# Nanobody against a Sulfolobaceae SWIM-type domain protein

## The target

The target is a SWIM-type domain-containing protein from Sulfolobaceae, a family of archaea; the sequence below may be one domain of a longer protein. SWIM domains are typically small zinc-binding modules built around conserved cysteine and histidine residues. The binder is a nanobody of 119 residues, and both chains are numbered sequentially from their first residue.

The structures and the binding changes on this page are what a computational model predicts, not what anyone observed.

Target sequence: MLYVSRNGKVRINYLKREDSLLIAKGEVASSSKPNVFHKVEIVYSFEKKYLIRGSCDCEISSFYGICKHQLMLLYVSLRARKKISKTL

Starting binder sequence: QVQLQESGGGLVQSGGSLRLSCAASRNLSDALFMGWYRQAPGNQRELVASIIFTGQINYVDSVKGRFTISRDIAENTVYLQMNSLNPEDTAVYYCKGIFVEDGLVADYWGKGTQVTVSS

Modelled complex:
Amino acid sequence: MLYVSRNGKVRINYLKREDSLLIAKGEVASSSKPNVFHKVEIVYSFEKKYLIRGSCDCEISSFYGICKHQLMLLYVSLRARKKISKTL
Amino acid sequence: QVQLQESGGGLVQSGGSLRLSCAASRNLSDALFMGWYRQAPGNQRELVASIIFTGQINYVDSVKGRFTISRDIAENTVYLQMNSLNPEDTAVYYCKGIFVEDGLVADYWGKGTQVTVSS
């Protein structure tokens, strides 16, 4: 586990930058089910400023497969990257 | 709590244009997602257009080339420019926002604005 958010609701297990891509894998707390975490993966392009792909084991779908758990993982990963520059 | 207020709906003839606005009571710099949804009677609410905090924009295929989402962070407002309207675009249009609140995320919906396209 590379990073846990202040409230413990986001956990990053893998965070790597490969060229222009940020690859993050982690867990995001369910908003509806106590003590449940969703497994989330994202690939983001810094060059395109674009979430290339993502997955989440939640049943909630978002616009073109983007759910709030993927967005939260991306948000936290971008902030954690700035704080932990050695690991990126 | 965030309030979202839509405006700009109304009645328009086929081929016409409307611009919807969604004013947020909170700074859009805290928004992970802003989107426009629509719901016609008897149908499920569907996403029409969205913009996320990175600037990524997505549209449903049926509106590509006709609709444009944009935002003005200084005015805390999201827009939907709707051109070449047809009767199938008739629906209540809703603004949705996902905001970061103390390390959590919260969803907010506007009350909706009616768009009616006559043939």

## The site and the starting interface

The site centred on a target helix that presented Lys68, Leu71, Met72, Leu74, Tyr75 and Leu78. Beside it lay target strand residues, including Tyr44, Tyr50 and Leu51, and a loop carrying Asn7 and Lys9. The surface was therefore largely greasy and aromatic, with positive charges near its edge.

In the starting design, the binder's CDR1 put Leu32 and Phe33 against the helix. From CDR2, Phe53 covered Leu74, Tyr75 and Leu78, Thr54 touched Tyr44, and Gln56 reached Tyr50 and Leu51. CDR3 added Val100 on Tyr75, Val105 on Met72, Leu104 on Lys9, and a salt bridge from Asp107 to Lys68.

## Phe33 and Phe53 against the helix

Trial 1 was the replacement F33Y, in CDR1. The variant was predicted to leave the binder about as able to bind the target as before, so the starting design remained the best design so far. Phe33 had rested on the target's Leu71, and Tyr33 did the same. Elsewhere, Val105 gained contact with Lys68, while the binder's Val60 lost a backbone hydrogen bond to Tyr64. Tyrosine keeps the aromatic ring, which probably explains why the contact survived.

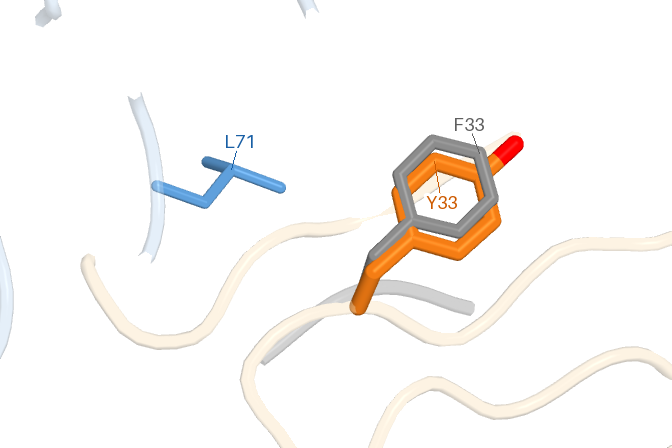
Close-up of F33Y, with the old side chain in gray, the new one in orange and the target's Leu71 in blue. Dashes in these pictures mark polar contacts in a single prediction; some don't hold up in repeat predictions, and the text doesn't count them.

Trial 2 was the replacement F53I, in CDR2. Placed in the best design so far, it was predicted to shift binding unfavorably, and it was not kept. Phe53 had covered the target's Leu74, Tyr75 and Leu78; Ile53 held only Tyr75, although the neighbouring Thr54 picked up Leu74. The likely reason is size: isoleucine is smaller than phenylalanine and has no flat ring to spread over the patch.

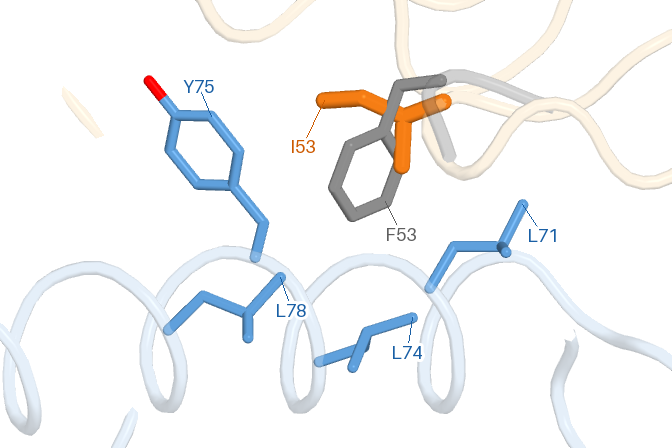
Close-up of F53I beside the target's Leu71, Leu74, Tyr75 and Leu78.

## CDR2 and CDR3 changed together

Trial 3 combined T54N and Y59H in CDR2 with G103R in CDR3. It was flagged as probably much looser than the best design so far, which stayed as it was. Before the change, Thr54 touched the target's Tyr44, while Tyr59 and Gly103 gave backbone hydrogen bonds to Tyr64 and Asn7. The model could not place any of the three new residues reliably. Arginine puts a long, charged side chain where glycine had none, which may have disturbed the loop, but the trial cannot divide the blame.

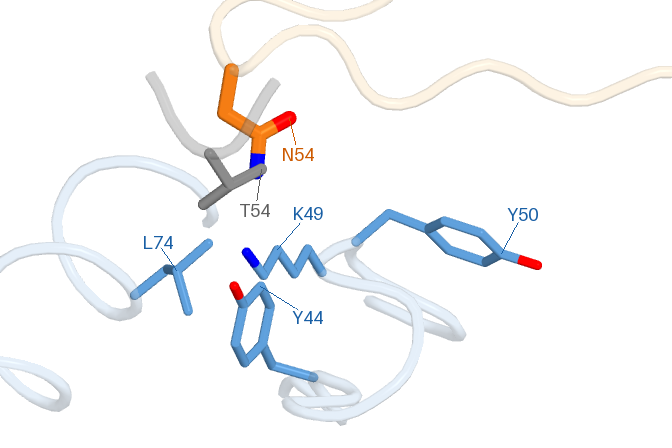
Close-up of T54N beside the target's Tyr44, Lys49, Tyr50 and Leu74.

Trial 4 combined Q56F in CDR2 with I98R and V105S in CDR3. For the binder in complex with the target, this was predicted to be a strongly affinity-reducing change, and the starting design was retained. Gln56 had lain on the target's Tyr50, its side chain hydrogen-bonded to the backbone of Leu51. Val105 had covered Met72, and Ile98 had only grazed Lys68. No dependable placement emerged for the new residues. One possible contributor is I98R, which would bring a positive charge towards the positive Lys68.

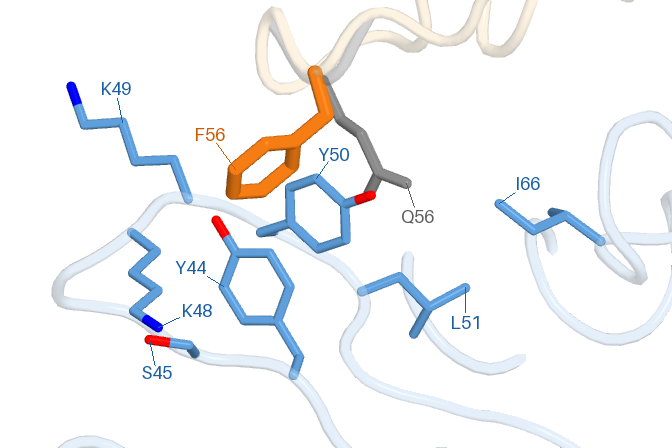
Close-up of Q56F, laid onto the earlier design's pose, beside the target's Tyr44, Ser45, Lys48, Lys49, Tyr50, Leu51 and Ile66.

## The middle of CDR2

Trial 5 was the replacement F53P. The variant was predicted to leave the binder far less able to bind the target, and Phe53 stayed. That phenylalanine had covered the target's Leu74, Tyr75 and Leu78, whereas Pro53 had no reliably modelled position. Proline is small, rigid and not aromatic, so it probably could not replace the lost surface.

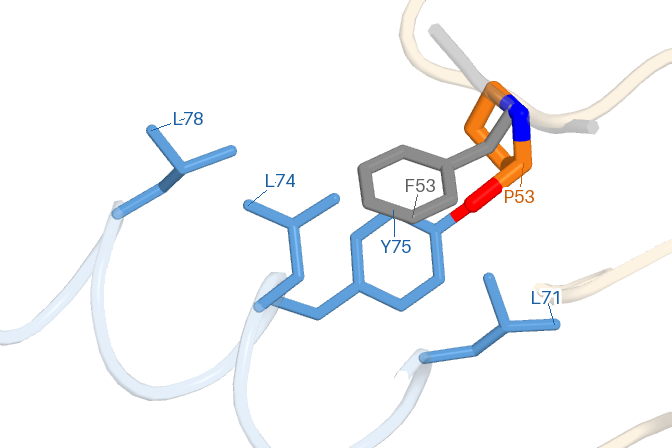
Close-up of F53P beside the target's Leu71, Leu74, Tyr75 and Leu78.

Trial 6 combined L32T in CDR1, T54Q in CDR2 and D102Y in CDR3. Together, placed in the best design so far, they were predicted to shift binding very unfavorably, and none was carried forward. Leu32 had been in contact with the target's Leu71, Met72 and Tyr75, Thr54 with Tyr44, and Asp102 only lightly with Arg6 and Asn7. The model was unsure where all three new side chains went. Threonine is smaller and more polar than leucine, so L32T may have weakened the greasy contact, though its share was not isolated.

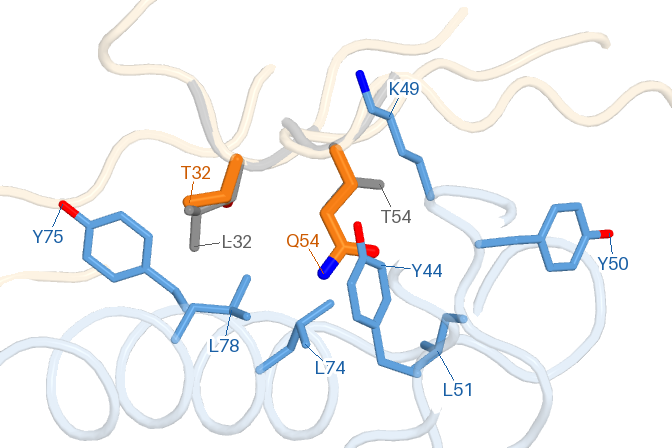
Close-up of L32T and T54Q, laid onto the earlier design's pose, beside the target's Tyr44, Lys49, Tyr50, Leu51, Leu74, Tyr75 and Leu78.

Trial 7 was the replacement T54W. It was flagged as probably looser than the best design so far, and Thr54 was kept. Trp54 held the old contact with the target's Tyr44 and added Lys49, Leu51, Leu71 and Leu74, plus a side-chain hydrogen bond to the backbone of Lys49. Val105 also gained Lys68, while Val60 lost its backbone hydrogen bond to Tyr64. The contacts do not explain the result: the larger side chain touched more of the target and was still predicted to bind less well.

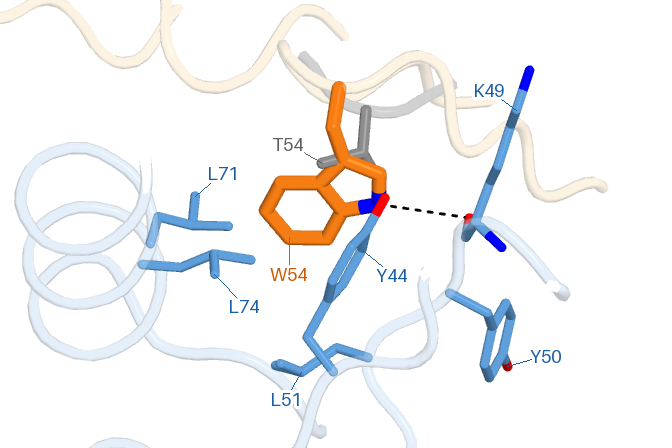
Close-up of T54W beside the target's Tyr44, Lys49, Tyr50, Leu51, Leu71 and Leu74.

Trial 8 combined F53D and Q56N in CDR2 with D107E in CDR3. For the complex, this was predicted to be a strongly affinity-reducing change, so the starting design remained the base. It replaced Phe53 on Leu74, Tyr75 and Leu78, Gln56 on Tyr50 and Leu51, and Asp107 in its salt bridge with the target's Lys68. None of the replacements settled into a trustworthy position. A charged aspartate is a poor match for the greasy patch under residue 53, which may account for part of the loss.

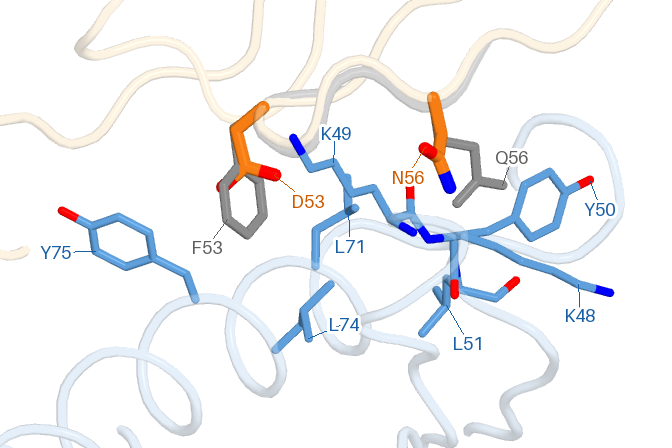
Close-up of Q56N and F53D, laid onto the earlier design's pose, beside the target's Lys48, Lys49, Tyr50, Leu51, Leu71, Leu74 and Tyr75.

Trial 9 combined T54M in CDR2 with G103P and V105I in CDR3. The variant was predicted to leave the binder far less able to bind the target, and it was dropped. Yet Met54 kept the target's Tyr44 and added Leu74 and Leu78. Pro103 kept the backbone hydrogen bond to Asn7 and also touched that residue, and Ile105 held Met72 while adding Lys68. Nothing in these contacts accounts for so large a predicted loss, and the three changes were not separated.

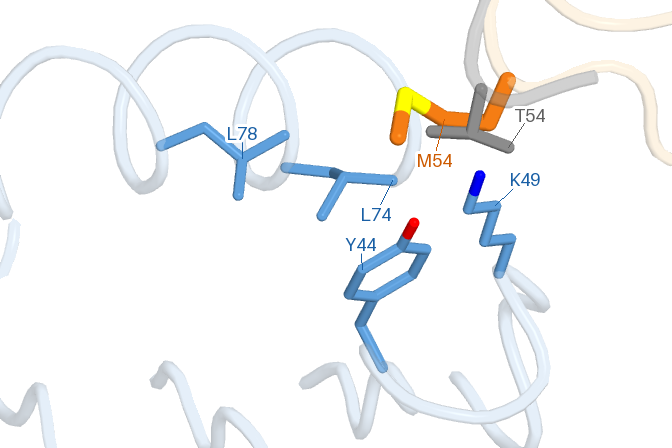
Close-up of T54M beside the target's Tyr44, Lys49, Leu74 and Leu78.

## Leu32 and Val100 over Tyr75

Trial 10 was the replacement L32F, in CDR1. Placed in the best design so far, it was predicted to shift binding very unfavorably, and Leu32 was retained. The leucine had nestled against the target's Leu71, Met72 and Tyr75, but the model gave Phe32 no certain position. Phenylalanine is also greasy, so the problem was perhaps its bulkier, stiffer ring.

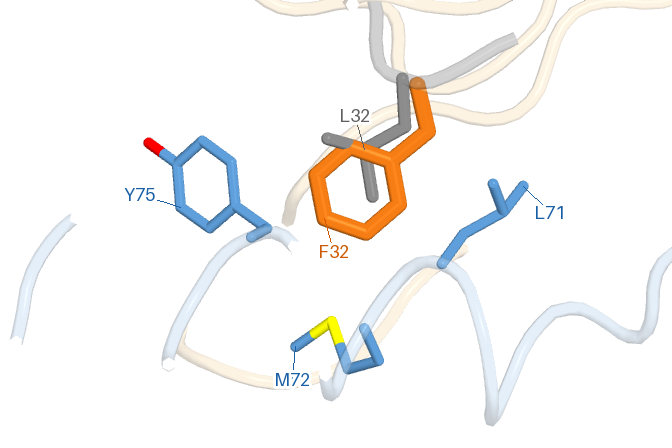
Close-up of L32F beside the target's Leu71, Met72 and Tyr75.

Trial 11 combined L32F and F33L in CDR1 with V100F in CDR3. It was flagged as probably much looser than the best design so far, which did not change. Leu32 had touched Leu71, Met72 and Tyr75, Phe33 had touched Leu71, and Val100 had touched Tyr75, all on the target. The new residues could not be positioned with any certainty. Since L32F alone had already been predicted to cost a great deal, it may explain much of this result, and the other two replacements cannot be judged from it.

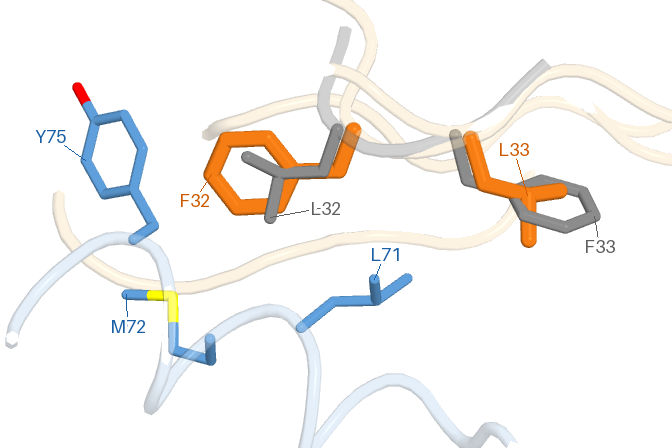
Close-up of L32F and F33L beside the target's Leu71, Met72 and Tyr75.

Trial 12 was the replacement V100I, in CDR3. For the binder in complex with the target, it was predicted to be an affinity-neutral change, and valine stayed. Ile100 kept the target's Tyr75 and added Met72, while Val60 lost its backbone hydrogen bond to Tyr64. Isoleucine is only slightly larger than valine and equally greasy, which fits a small effect.

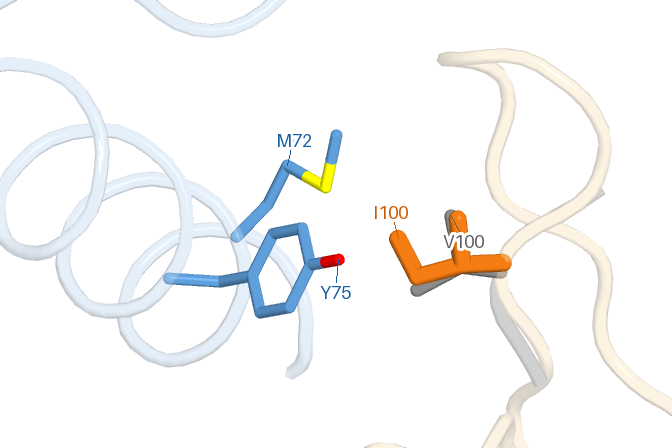
Close-up of V100I beside the target's Met72 and Tyr75.

## CDR3 between Lys68 and Lys9

Trial 13 combined F33M in CDR1 with I98W and L104E in CDR3. The variant was predicted to leave the binder better able to bind the target, and all three replacements were carried forward as the new best design so far. Met33 made only a slight contact with the target's Leu71, less than Phe33 had. Trp98, in place of an isoleucine that had merely grazed Lys68, covered Cys67, Lys68 and Leu71. Glu104 kept the contact with Lys9 and added a salt bridge, and Val105 gained Lys68. Opposite charges at Glu104 and Lys9 may have helped, but the gain belongs to the set and not to any one member.

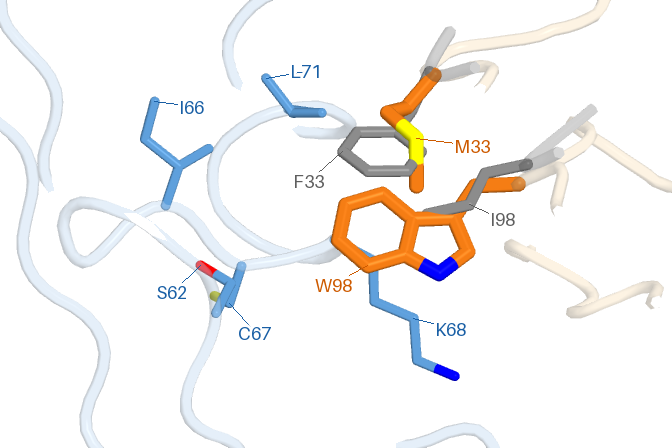
Close-up of I98W and F33M beside the target's Ser62, Ile66, Cys67, Lys68 and Leu71.

## The far side of CDR2

Trial 14 was the replacement Y59F. Placed in the best design so far, it was predicted to leave binding about where it was, and Tyr59 was kept. Both residues gave a backbone hydrogen bond to the target's Tyr64. That bond does not involve the side chain, so losing the tyrosine hydroxyl probably mattered little.

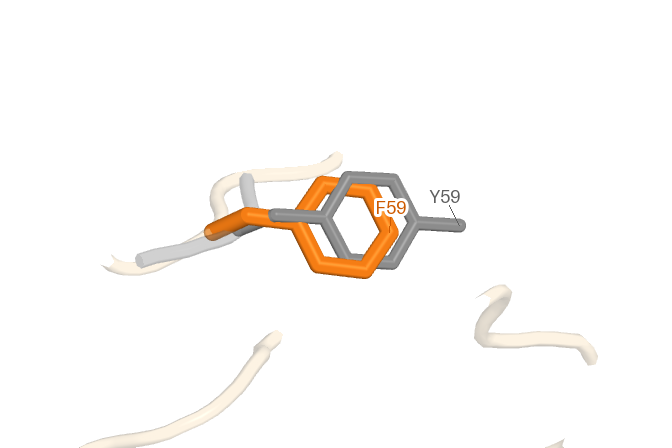
Close-up of Y59F, where no target residue is close enough to be drawn.

Trial 15 combined N58Y in CDR2 with V105T and D107L in CDR3. It was flagged as probably looser than the best design so far, and none of it was kept. Tyr58 held the target's Tyr64 but lost Phe63, and Thr105 only skimmed Lys68 and Met72, where Val105 had been in firm contact. Leu107 had no lasting contact in place of Asp107's salt bridge with Lys68. Nearby, Ser50 lost Phe63 and Tyr59 lost its backbone bond to Tyr64. Leucine has no charge to offer Lys68, a plausible part of the cost, though the trial does not isolate it.

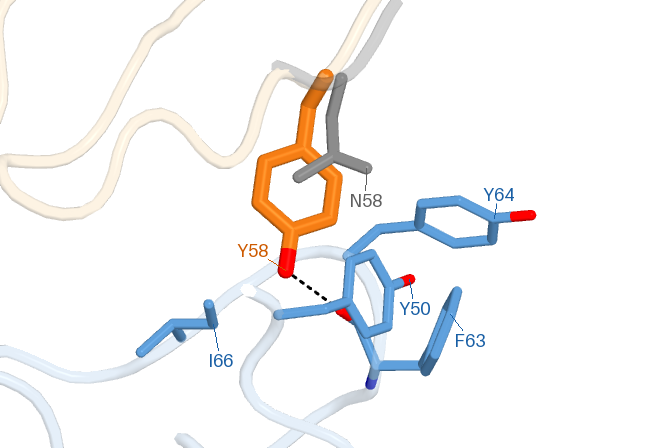
Close-up of N58Y beside the target's Tyr50, Phe63, Tyr64 and Ile66.

Trial 16 was the replacement T54I. For the binder in complex with the target, it was predicted to be an affinity-enhancing change, and Ile54 joined the three replacements already carried. Thr54 had touched only the target's Tyr44; Ile54 kept that and added Tyr50 and Leu74. Asn58 lost its contact with Tyr64, and Tyr59 lost its backbone hydrogen bond there. Isoleucine is greasier than threonine, so it probably suited these largely nonpolar neighbours better.

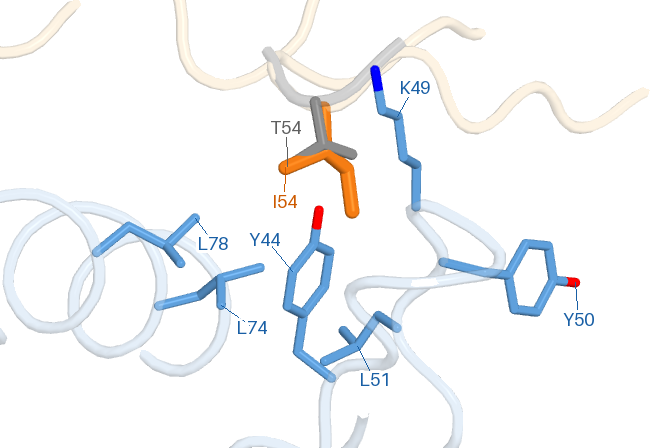
Close-up of T54I beside the target's Tyr44, Lys49, Tyr50, Leu51, Leu74 and Leu78.

## The rim and the centre revisited

Trial 17 was the replacement D30E, in CDR1. The variant was predicted to leave the binder about as able to bind the target, and Asp30 stayed. Asp30 had only brushed the target's Tyr75, and Glu30 made no lasting contact. The charge was unchanged and there was little contact to lose, which probably explains the small effect.

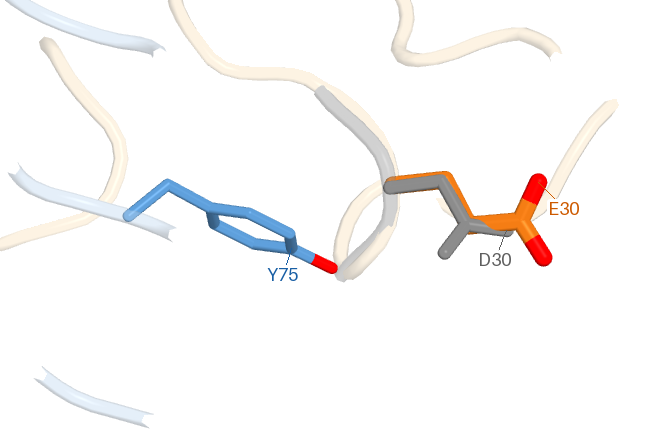
Close-up of D30E beside the target's Tyr75.

Trial 18 was the replacement F53Y, in CDR2. Placed in the best design so far, it was predicted to shift binding very unfavorably, and it was rejected. Phe53 by then covered the target's Leu71, Leu74, Tyr75 and Leu78. Tyr53 kept only Tyr75, adding a side-chain hydrogen bond to that residue's backbone. The extra hydroxyl is polar and probably sat poorly in a greasy patch.

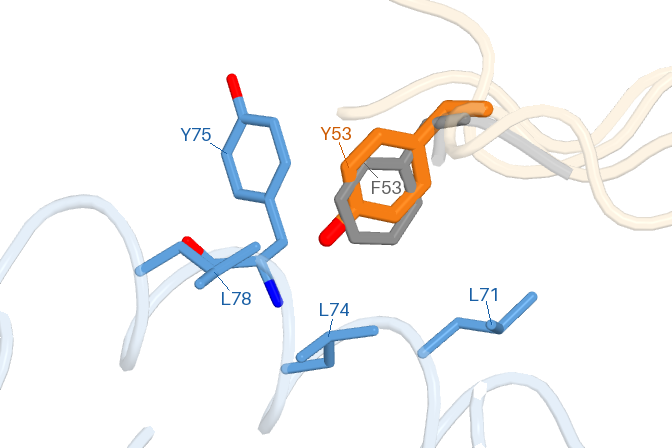
Close-up of F53Y beside the target's Leu71, Leu74, Tyr75 and Leu78.

Trial 19 combined W98L, V100P and E104L, all in CDR3. It was flagged as probably indistinguishable from the best design so far, which was left unchanged. Leu98 kept the target's Lys68 but lost Cys67 and Leu71, and Pro100 kept Tyr75 but lost Met72. Leu104 kept Lys9 and gained Ala29, without the salt bridge. The contacts do not show why these losses were predicted to cost so little.

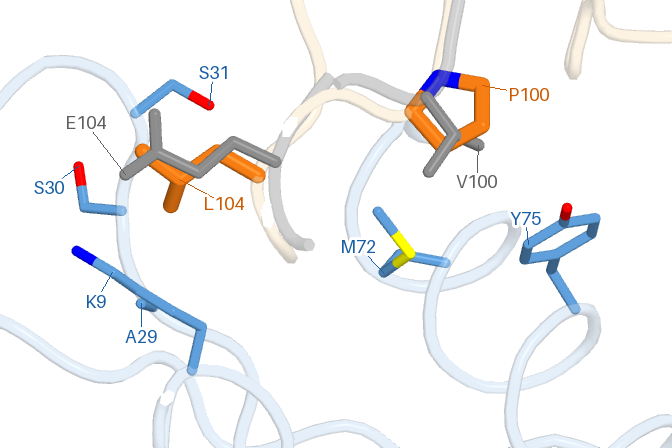
Close-up of E104L and V100P beside the target's Lys9, Ala29, Ser30, Ser31, Met72 and Tyr75.

## The final design

The best design overall was the one reached at trial 16, carrying F33M, T54I, I98W and L104E. It was predicted to bind far better than the starting design, with a confidently modelled interface.

Final binder sequence: QVQLQESGGGLVQSGGSLRLSCAASRNLSDALMMGWYRQAPGNQRELVASIIFIGQINYVDSVKGRFTISRDIAENTVYLQMNSLNPEDTAVYYCKGWFVEDGEVADYWGKGTQVTVSS

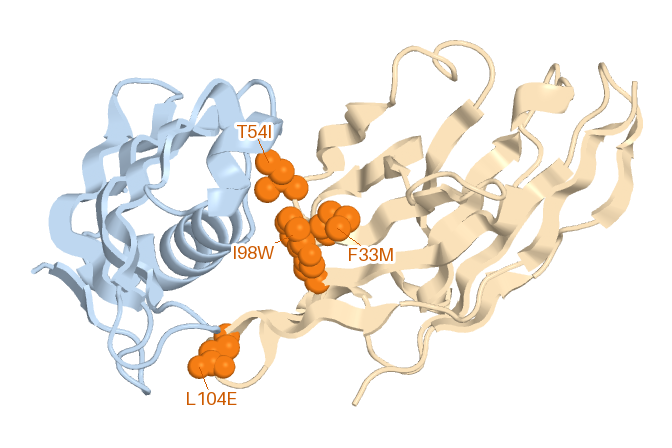
The whole final complex, with the target in pale blue, the binder in pale orange and the side chains that differ from the start as orange spheres.

## What this target wants from a binder

The predictions favor a greasy centre with charge at its edge. Position 53 was the most demanding: phenylalanine covered the helix residues Leu71, Leu74, Tyr75 and Leu78, and isoleucine, proline and tyrosine were each predicted to be worse on their own. Aspartate was also predicted to do badly there, though in a combination. Position 32 favored leucine; phenylalanine alone was predicted to be much worse.

Position 54 favored a mid-sized, greasy side chain. Isoleucine was predicted to improve on threonine, while tryptophan was predicted to be worse despite touching more of the target, so contact alone is a poor guide. Asparagine, glutamine and methionine appeared only in losing combinations and remain unresolved.

Some positions looked forgiving. Residue 33 accepted tyrosine without predicted loss, and methionine as part of an improved set. Residue 100 accepted isoleucine, and residue 59 did not seem to need its hydroxyl.

At the charged edge, Asp107 paired with Lys68 throughout the best designs, and both combinations that replaced it were predicted to be worse, so keeping it is the cautious choice. Trp98 and Glu104 arrived with a predicted gain, yet leucine at both, alongside V100P, was predicted to be neutral. They are reasonable choices, not proven requirements. Gln56 and Val105 are also best left alone, since they were replaced only in losing combinations.

What the predictions advise against, above all, is polarity or charge at position 53, a bulkier ring at position 32, and the assumption that a larger side chain must be an improvement because it reaches further.